# Nanobody substitutions against a Caldiarchaeum nucleotidyl transferase domain

The target is the polymerase nucleotidyl transferase domain-containing protein of Caldiarchaeum subterraneum.

Target sequence: MREARRRREIFQNLQHYLQKIKEAVKQLDNEARLYLFGSAARGDHIYASDVDILIVTKLHPAHVIAYLRELGFDEPFEFHVAWGERAEMYLKSADKIVEL

Starting nanobody, numbered sequentially: QVQLQESGGGLVQPGGSLRLSCAASGLTFRVPPMSWYRQAPGKERELVATTLNRGSLTQYADSVKGRFTISRDNAKNTVSLQMNSLKPEDTAVYYCNLFEGAGGDFDSYWGQGTQVTVSS

A model of the two together, with the target as the first chain:
């Protein structure tokens, strides 16, 4: 299926797509911080997994997510956009986090 | 090859208005978000406004909300920025930006910039 082939492409080239996501977000907010967490950060993901990305920014979450979707970052990416206390909750609760 | 051409900059007094326009050419794919950025002397480039392909969502820098309006015309591949109630701190070179590509594999393109000067 097209979705399964797309997921394989993304996971096989994950660092490339992560860099593109970082590039796009930093153009909107050059002080944004991006983190990979969840199964992809632990290195135990499978093609059915999500790629969980935390984006720490004051920009409105819905706008950031819609922007990334328009750039073609659909499944398997799961975007979490947060600031302040909410962002700290993600950072403290994650078992493994990798800054992008 | 993708090219962006800004126009509409100039010298204007405080409280005045200008309308910037950016025409994109050489596009191979659907045009994703188009944006306006600005850079004042000695400062970093900052986002002014962005609009999505469908025009349904826009973002503005806090410093320009209520004064600037971004719009796009997908048939002409043009994005515009209406700037009202201009202030001296709006003085900058304004740049048009877009991403061109597909499926998350894109490149970023910038125009050459157009000068906006707000001075008495």
């Amino acid at each position: 299926m097209r979705e399964a082939r797309r997921r394989r492409e993304i996971f096989q080239n994950l660092q490339h797509y992560l860099q593109k996501i970082k590039e796009a977000v930093k153009q909107l907010d050059n002080e944004a911080r991006l983190y990979l967490f969840g199964s992809a950060a632990r290195g135990d993901h499978i093609y059915a997994s999500d790629v969980d990305i935390l984006i720490v920014t004051k920009l409105h979450p819905a706008h950031v997510i819609a922007y990334l979707r328009e750039l073609g970052f659909d499944e398997p990416f799961e975007f979490h956009v947060a600031w302040g206390e909410r962002a700290e909750m993600y950072l403290k609760s994650a078992d493994k986090i990798v800054e992008l | 090859q993708v090219q962006l051409q800004e126009s509409g900059g100039g010298l204007v007094q405080p409280g005045g208005s200008l309308r910037l326009s950016c025409a994109a050419s050489g596009l191979t794919f659907r045009v994703p978000p188009m944006s306006w950025y600005r850079q004042a002397p000695g400062k970093e480039r900052e986002l002014v406004a962005t609009t999505l392909n469908r025009g349904s969502l826009t973002q503005y820098a806090d410093s320009v909300k209520g004064r600037f309006t971004i719009s796009r015309d997908n048939a002409k591949n043009t994005v515009s920025l209406q700037m009202n109630s201009l202030k001296p701190e709006d003085t900058a070179v304004y740049y048009c930006n877009l991403f061109e590509g597909a499926g998350g594999d894109f490149d970023s393109y910038w125009g050459q910039g157009t000068q906006v000067t707000v001075s008495s």

All structures and binding outcomes here come from computation, not measurement.

## The CDR3 loop and CDR2

The first variant, G104E, is predicted to be very harmful relative to the starting design, which serves as the parent. Binder Gly104, in CDR3, makes a backbone-to-backbone hydrogen bond with target Leu71, and with glutamate there the complex cannot be modelled reliably. Glycine can approach closely and adopt backbone angles that other residues resist, and this bond may depend on that freedom.

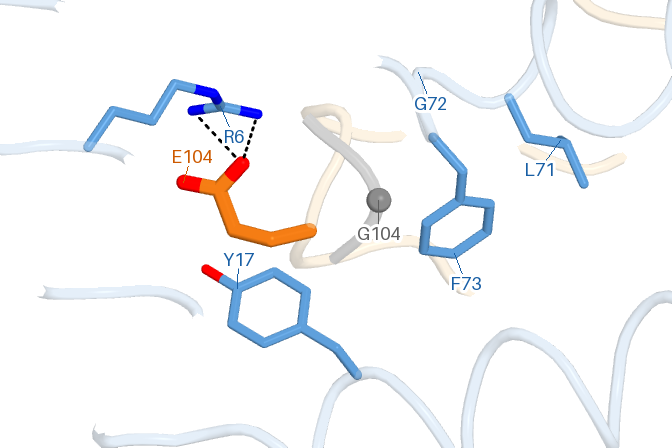
G104E near target Arg6, Leu71 and Gly72, with the old side chain in gray, the new one in orange and target residues in blue. These views use one predicted model apiece and draw its polar contacts as dashes; a bond that most other predictions lack is treated as absent in the text.

Q59Y, in CDR2, is favored by the calculation. Binder Gln59 rests against target His63, and tyrosine keeps that contact, while binder Thr50 gains packing against target Tyr67. An aromatic ring probably offers the histidine a broader, more rigid surface than a flexible amide does. This variant becomes the parent.

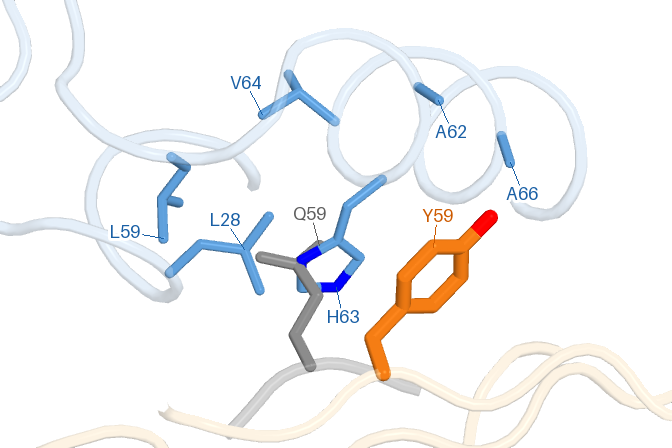
Q59Y beside target Ala62, His63 and Ala66.

L52A is predicted to be very harmful. In the parent, this CDR2 leucine lies against Ala66, Tyr67 and Glu70 on a target helix. The variant has no dependable binding mode, plausibly because a methyl group cannot cover the surface that leucine buries.

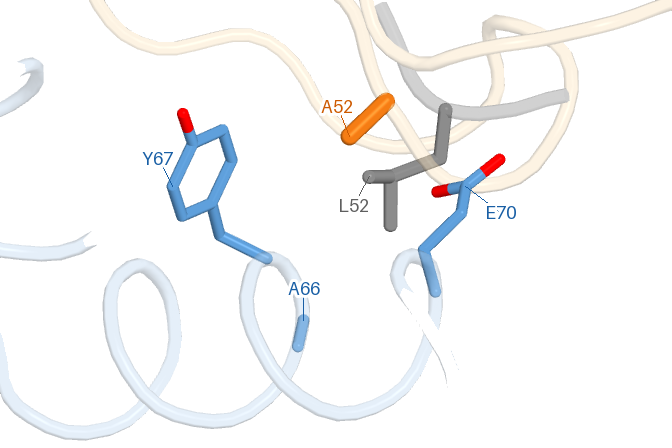
L52A facing target Ala66, Tyr67 and Glu70.

Combining P32F, L52G and Y59Q is strongly disfavored by the calculation, and no clear complex emerges. The variant replaces a CDR1 proline that touches target Leu71, removes the Leu52 side chain and undoes the tyrosine at position 59. Given the alanine result, losing Leu52 could be enough, although the effects cannot be separated.

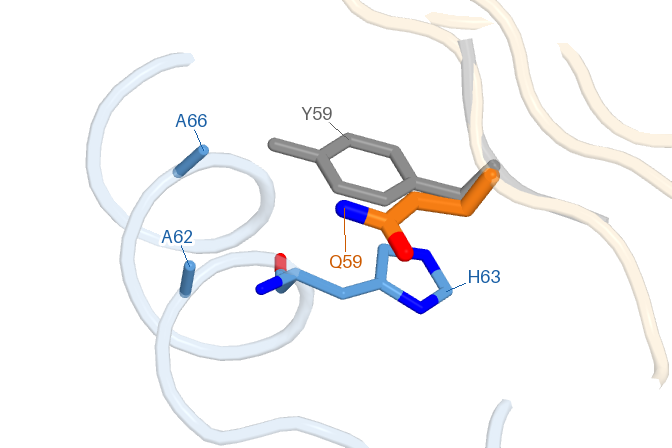
Y59Q overlaid on the parent's pose, near target Ala62, His63 and Ala66.

## CDR3 beside target Gln27 and Lys20

S108V is predicted to be harmless, but brings no advantage, so the parent stays. Binder Ser108 hydrogen-bonds to target Gln27, whereas valine only grazes Glu23 and Gln27. Binder Asn97 also loses its bond to Gln27, and Pro33 its packing on target Tyr67, while binder Phe106 trades target Leu71 for Ala24. The interface seems able to absorb this rearrangement, so not every hydrogen bond in a model is essential.

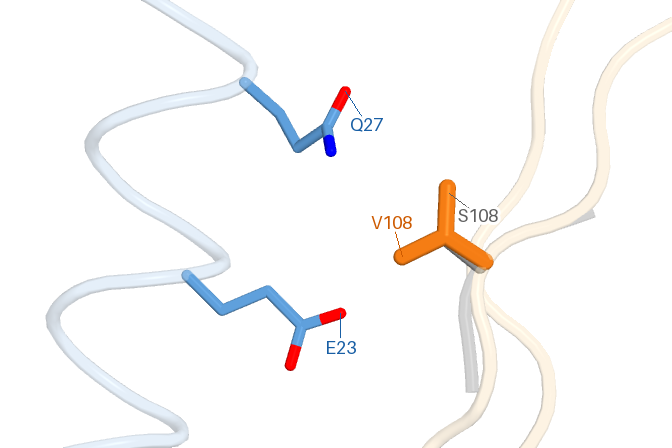
S108V next to target Glu23 and Gln27.

The calculation strongly disfavors F106N. Binder Phe106 hydrogen-bonds through its backbone to target Lys20 and sets its ring against Lys20, Leu71 and Phe73. With asparagine, the nanobody finds no convincing placement. One reading is that a polar amide, which is costly to strip of water, suits these greasy surroundings poorly.

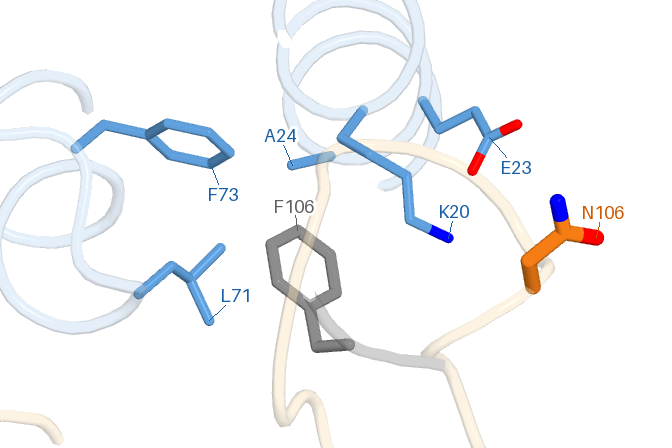
F106N among target Lys20, Ala24, Leu71 and Phe73.

## Around target His63, Tyr67 and Glu70

Together, N53H, Y59H and D105T are predicted to be very harmful. In the parent, the Asn53 backbone bonds to target Glu70, Tyr59 leans on target His63, and Asp105 hydrogen-bonds to target His16. The variant's pose is too uncertain to show which of these contacts suffers, and no single substitution can be blamed.

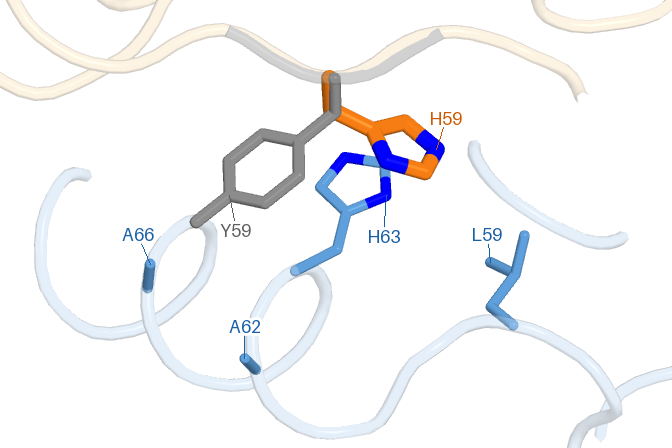
Y59H overlaid on the parent's pose, near target Ala62, His63 and Ala66.

The variant carrying L52N, Y59G and G104R is disfavored by the calculation. The nanobody docks differently, giving up the contacts these positions made with the target's His63 to Leu71 stretch. Binder Asn52 now hydrogen-bonds to target His80 and, through its backbone, to Tyr90. Binder Gly59 only skims target Met89, Tyr90 and Ser93, and Arg104 brushes target Lys58. These new contacts belong to another binding mode and apparently do not repay what is lost.

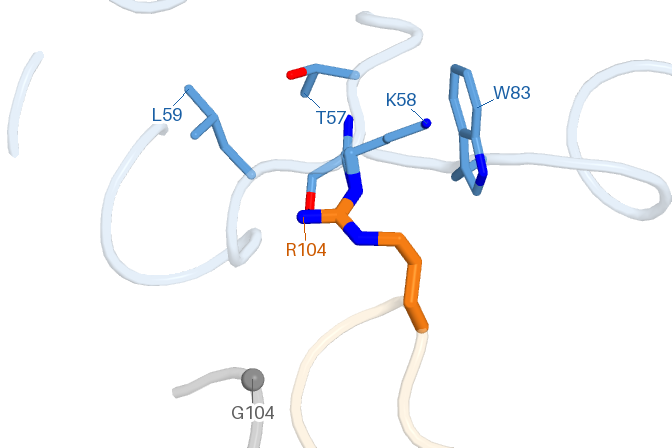
G104R with the parent overlaid on the new pose, near target Thr57, Lys58 and Trp83.

Y59R on its own is predicted to be very harmful, leaving no trustworthy model of the complex. It exchanges the ring resting on target His63 for a long, positively charged side chain. Since glutamine is workable here, absence of a ring is an incomplete explanation, and arginine's charge or reach is the likelier problem.

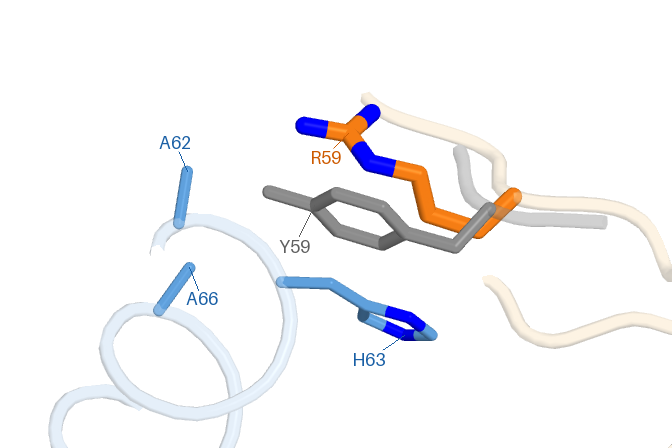
Y59R beside target Ala62, His63 and Ala66.

S35V, in CDR1, is also strongly disfavored by the calculation. Serine and valine alike make only glancing contact with target Tyr67. Nearby, binder Thr50 stops packing against Tyr67 and hydrogen-bonds to target His63 instead. The branched valine may disturb its neighbors, but these small shifts do not readily explain so large a penalty.

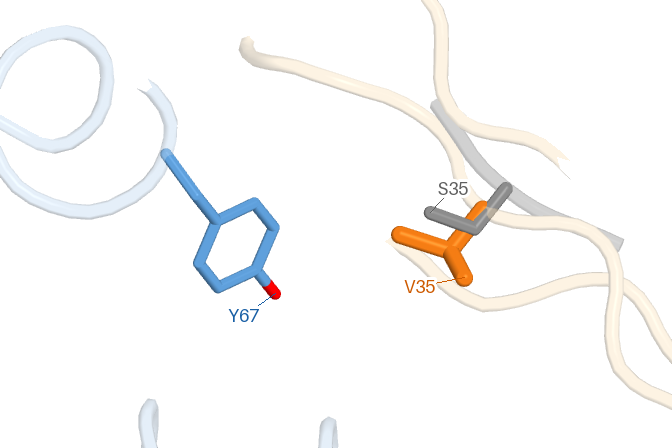
S35V near target Tyr67.

A variant with R30E, D105S and F106W is predicted to be very harmful and has no well-defined pose. Binder Arg30 lies just within reach of target Glu70, so reversing its charge could introduce repulsion. Serine may not reproduce the bond from Asp105 to target His16, and tryptophan may crowd the space by target Lys20, Leu71 and Phe73. Any of these could contribute.

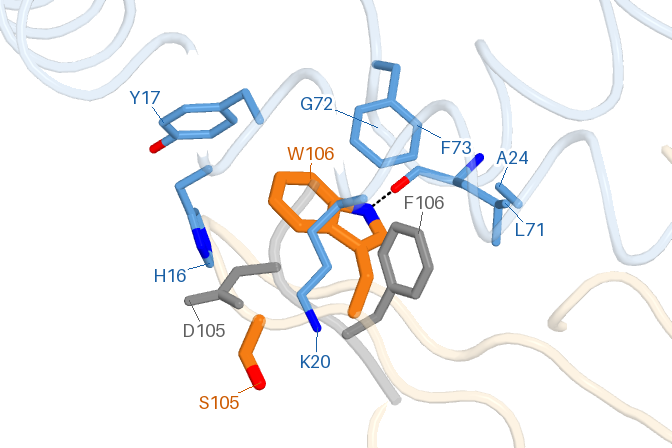
F106W and D105S with target His16, Lys20, Leu71 and Phe73.

The calculation strongly disfavors the combination of P33R, L52R and N97Q. Binder Pro33 sits against target Tyr67, Glu70 and Leu71, close to the patch covered by Leu52, while Asn97 bonds to target Gln27. No credible complex forms. Two bulky, charged arginines probably fit badly where compact nonpolar residues lay, even with Glu70 nearby, though the longer amide at 97 may also matter.

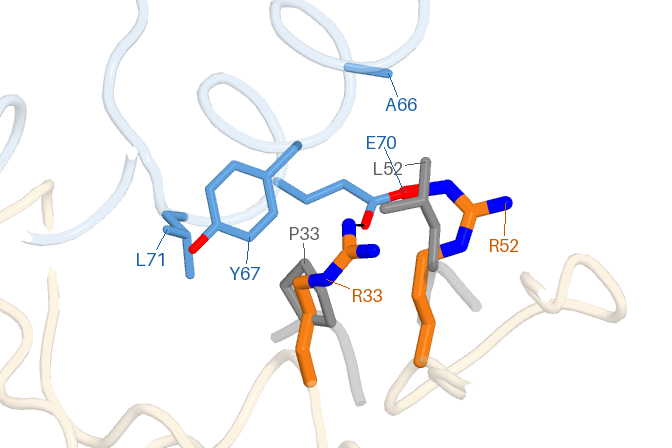
P33R and L52R facing target Ala66, Tyr67, Glu70 and Leu71.

Making R30G, P32F and F106V at once is predicted to be very harmful, and the binding mode is left unresolved. In CDR1, the variant drops Arg30's light contact with target Glu70 and replaces the proline touching target Leu71, which could loosen the loop. In CDR3, it shrinks the side chain by target Lys20 and Phe73. This result alone says little about any one of the three.

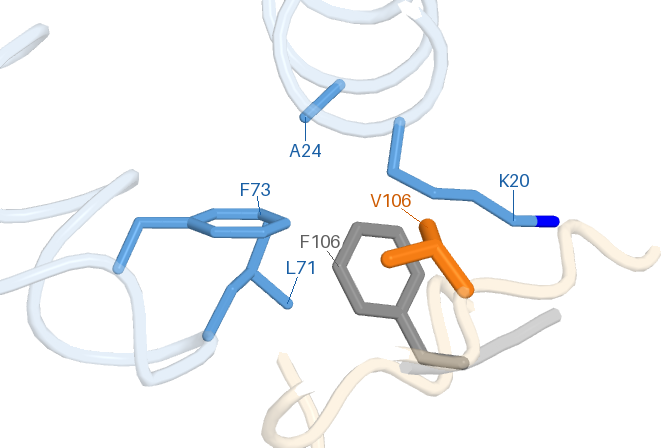
F106V among target Lys20, Ala24, Leu71 and Phe73.

L52E is strongly disfavored by the calculation, again without a reliable pose. It puts a carboxylate where leucine covers target Ala66 and Tyr67, next to the negatively charged Glu70. Together with L52A, this suggests that the site needs both sufficient bulk and nonpolar character.

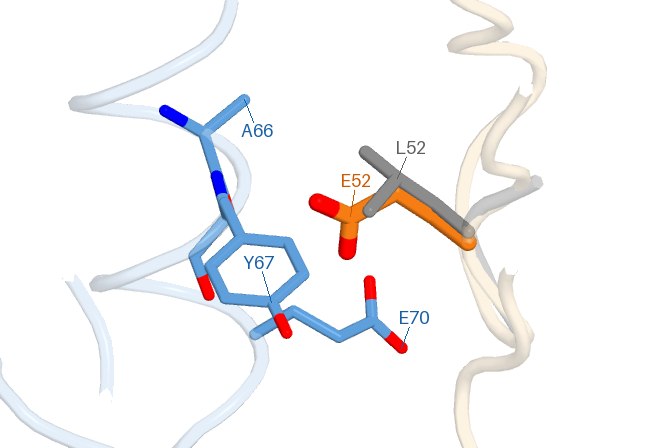
L52E overlaid on the parent's pose, with target Ala66, Tyr67 and Glu70.

## CDR3 near target Arg6, and the CDR2 contacts

The combination of G103R, F106V and D107E is predicted to be helpful. Binder Arg103 keeps the glycine's backbone hydrogen bond to target Arg6 and adds packing against it, despite the nearby like charges. Arginines can stack their flat ends, which may offset some repulsion. Binder Val106 retains the backbone bond to target Lys20 but loses the ring's packing, and Glu107 preserves the salt bridge to Lys20.

No substitution can take sole credit, and all three pass into the new parent. Evidently position 106 need not be aromatic in this setting, which casts suspicion on the CDR1 changes that accompanied F106V earlier.

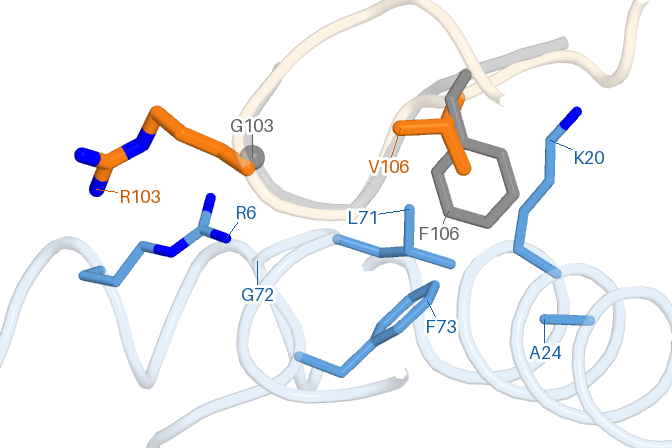
G103R and F106V with target Arg6, Lys20, Leu71 and Phe73.

Y59F is predicted to be harmless, performing about as well as the parent, which keeps its tyrosine. Phenylalanine still lies against target His63 and also contacts Ala62. Removing the hydroxyl costs nothing apparent, so the ring is probably what makes Tyr59 useful.

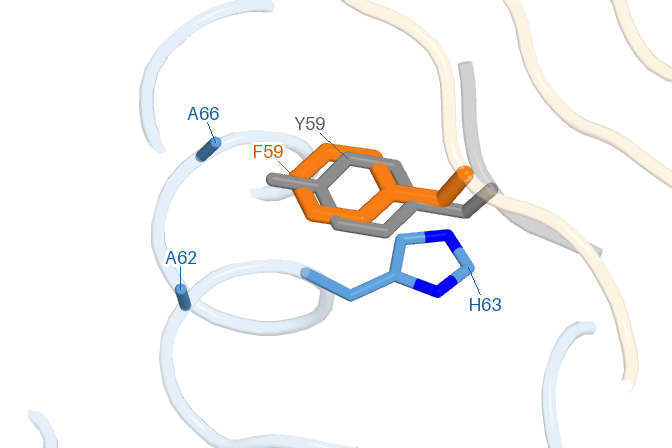
Y59F beside target Ala62, His63 and Ala66.

Introducing R103T, D105Y and S108D is strongly disfavored by the calculation, and the nanobody cannot be placed with confidence. All three alter CDR3 residues that contact the target, at Arg6, His16 and Gln27 respectively. Glycine is workable at 103 and valine at 108, which makes the bulky tyrosine at 105 a suspect, but threonine and aspartate may bring problems of their own.

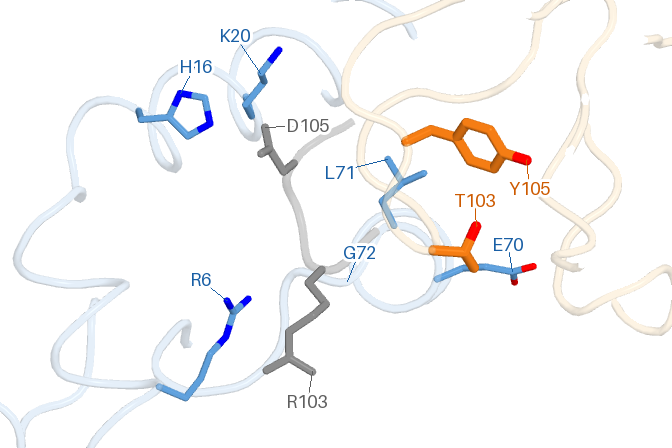
R103T and D105Y overlaid on the parent's pose, with target Arg6, His16 and Lys20.

S35F, L52Y and R103K together are predicted to be very harmful, with no stable answer for how the proteins meet. Lysine keeps the charge beside target Arg6 but lacks arginine's flat end. The two new rings replace a small serine and a leucine that both face target Tyr67, so crowding is a reasonable, unproven explanation.

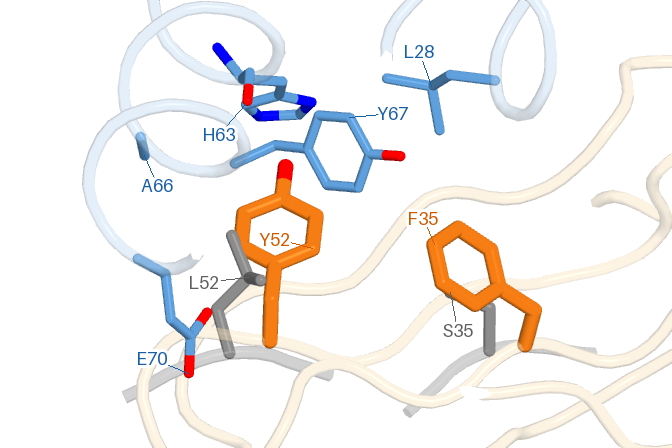
L52Y and S35F near target His63, Ala66, Tyr67 and Glu70.

The calculation strongly disfavors N53I. Binder Ile53 keeps the backbone hydrogen bond to target Glu70 and even adds packing against it, while binder Arg103 comes near another positive charge, target Arg2. That repulsion, or a branched residue straining the CDR2 turn, might contribute, but the contacts do not clearly account for the size of the loss.

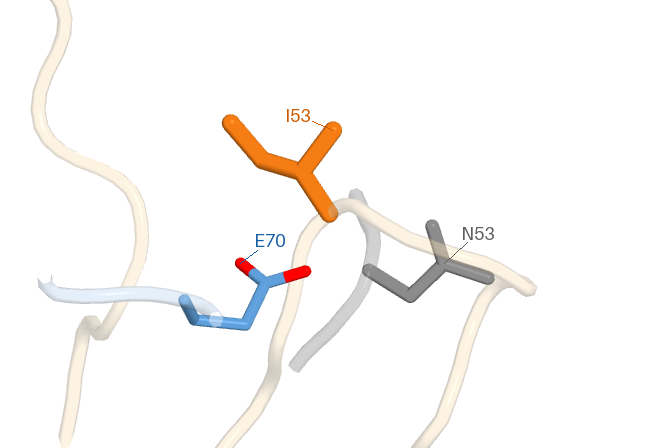
N53I next to target Glu70.

## What this target wants from a binder

The best design carries Q59Y, G103R, F106V and D107E. It is predicted to be far better than the starting nanobody, with moderate confidence in the modelled interface.

Final nanobody: QVQLQESGGGLVQPGGSLRLSCAASGLTFRVPPMSWYRQAPGKERELVATTLNRGSLTYYADSVKGRFTISRDNAKNTVSLQMNSLKPEDTAVYYCNLFEGARGDVESYWGQGTQVTVSS

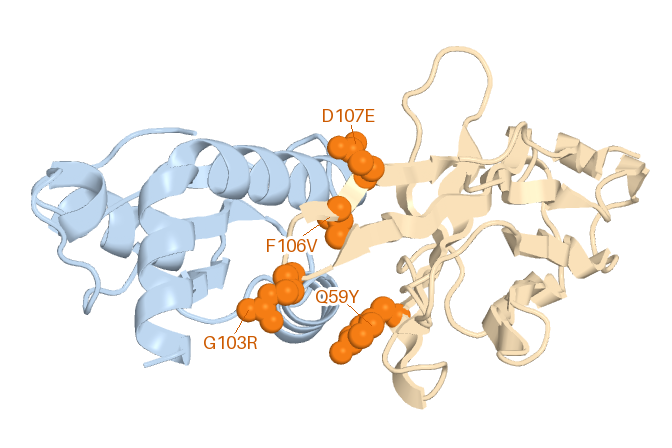
The final complex, with the target in pale blue, the binder in pale orange and side chains that differ from the start as orange spheres.

The predictions favor nonpolar coverage of the target helix bearing Ala66, Tyr67, Glu70 and Leu71. Binder Leu52 has the clearest support, since both alanine and glutamate are heavily penalized. Pro33, Thr50 and Phe99 share this surface in the model, though none is varied alone. At binder position 59, an uncharged aromatic ring, tyrosine or phenylalanine, suits target His63.

In CDR3, the calculation favors keeping Gly104 for its backbone bond to target Leu71. It also favors, as a set, Arg103 against target Arg6 with nonpolar Val106 and acidic Glu107 by Lys20. Binder Asp105 bonds to target His16, but is only ever replaced alongside other changes. Target Gln27 is surrounded by binder Tyr37, Asn97, Phe99, Ser108 and Trp110, of which Ser108 can give way to valine. Framework Glu44 and Leu47 extend the contact to target Asn30 and Leu28, and their contributions remain untested.

The predictions argue against shrinking or charging binder position 52, and against arginine at 59, glutamate at 104 and asparagine at 106. They also favor leaving Ser35 and Asn53 in place, since branched nonpolar replacements are costly at both, even where the direct contacts look no worse.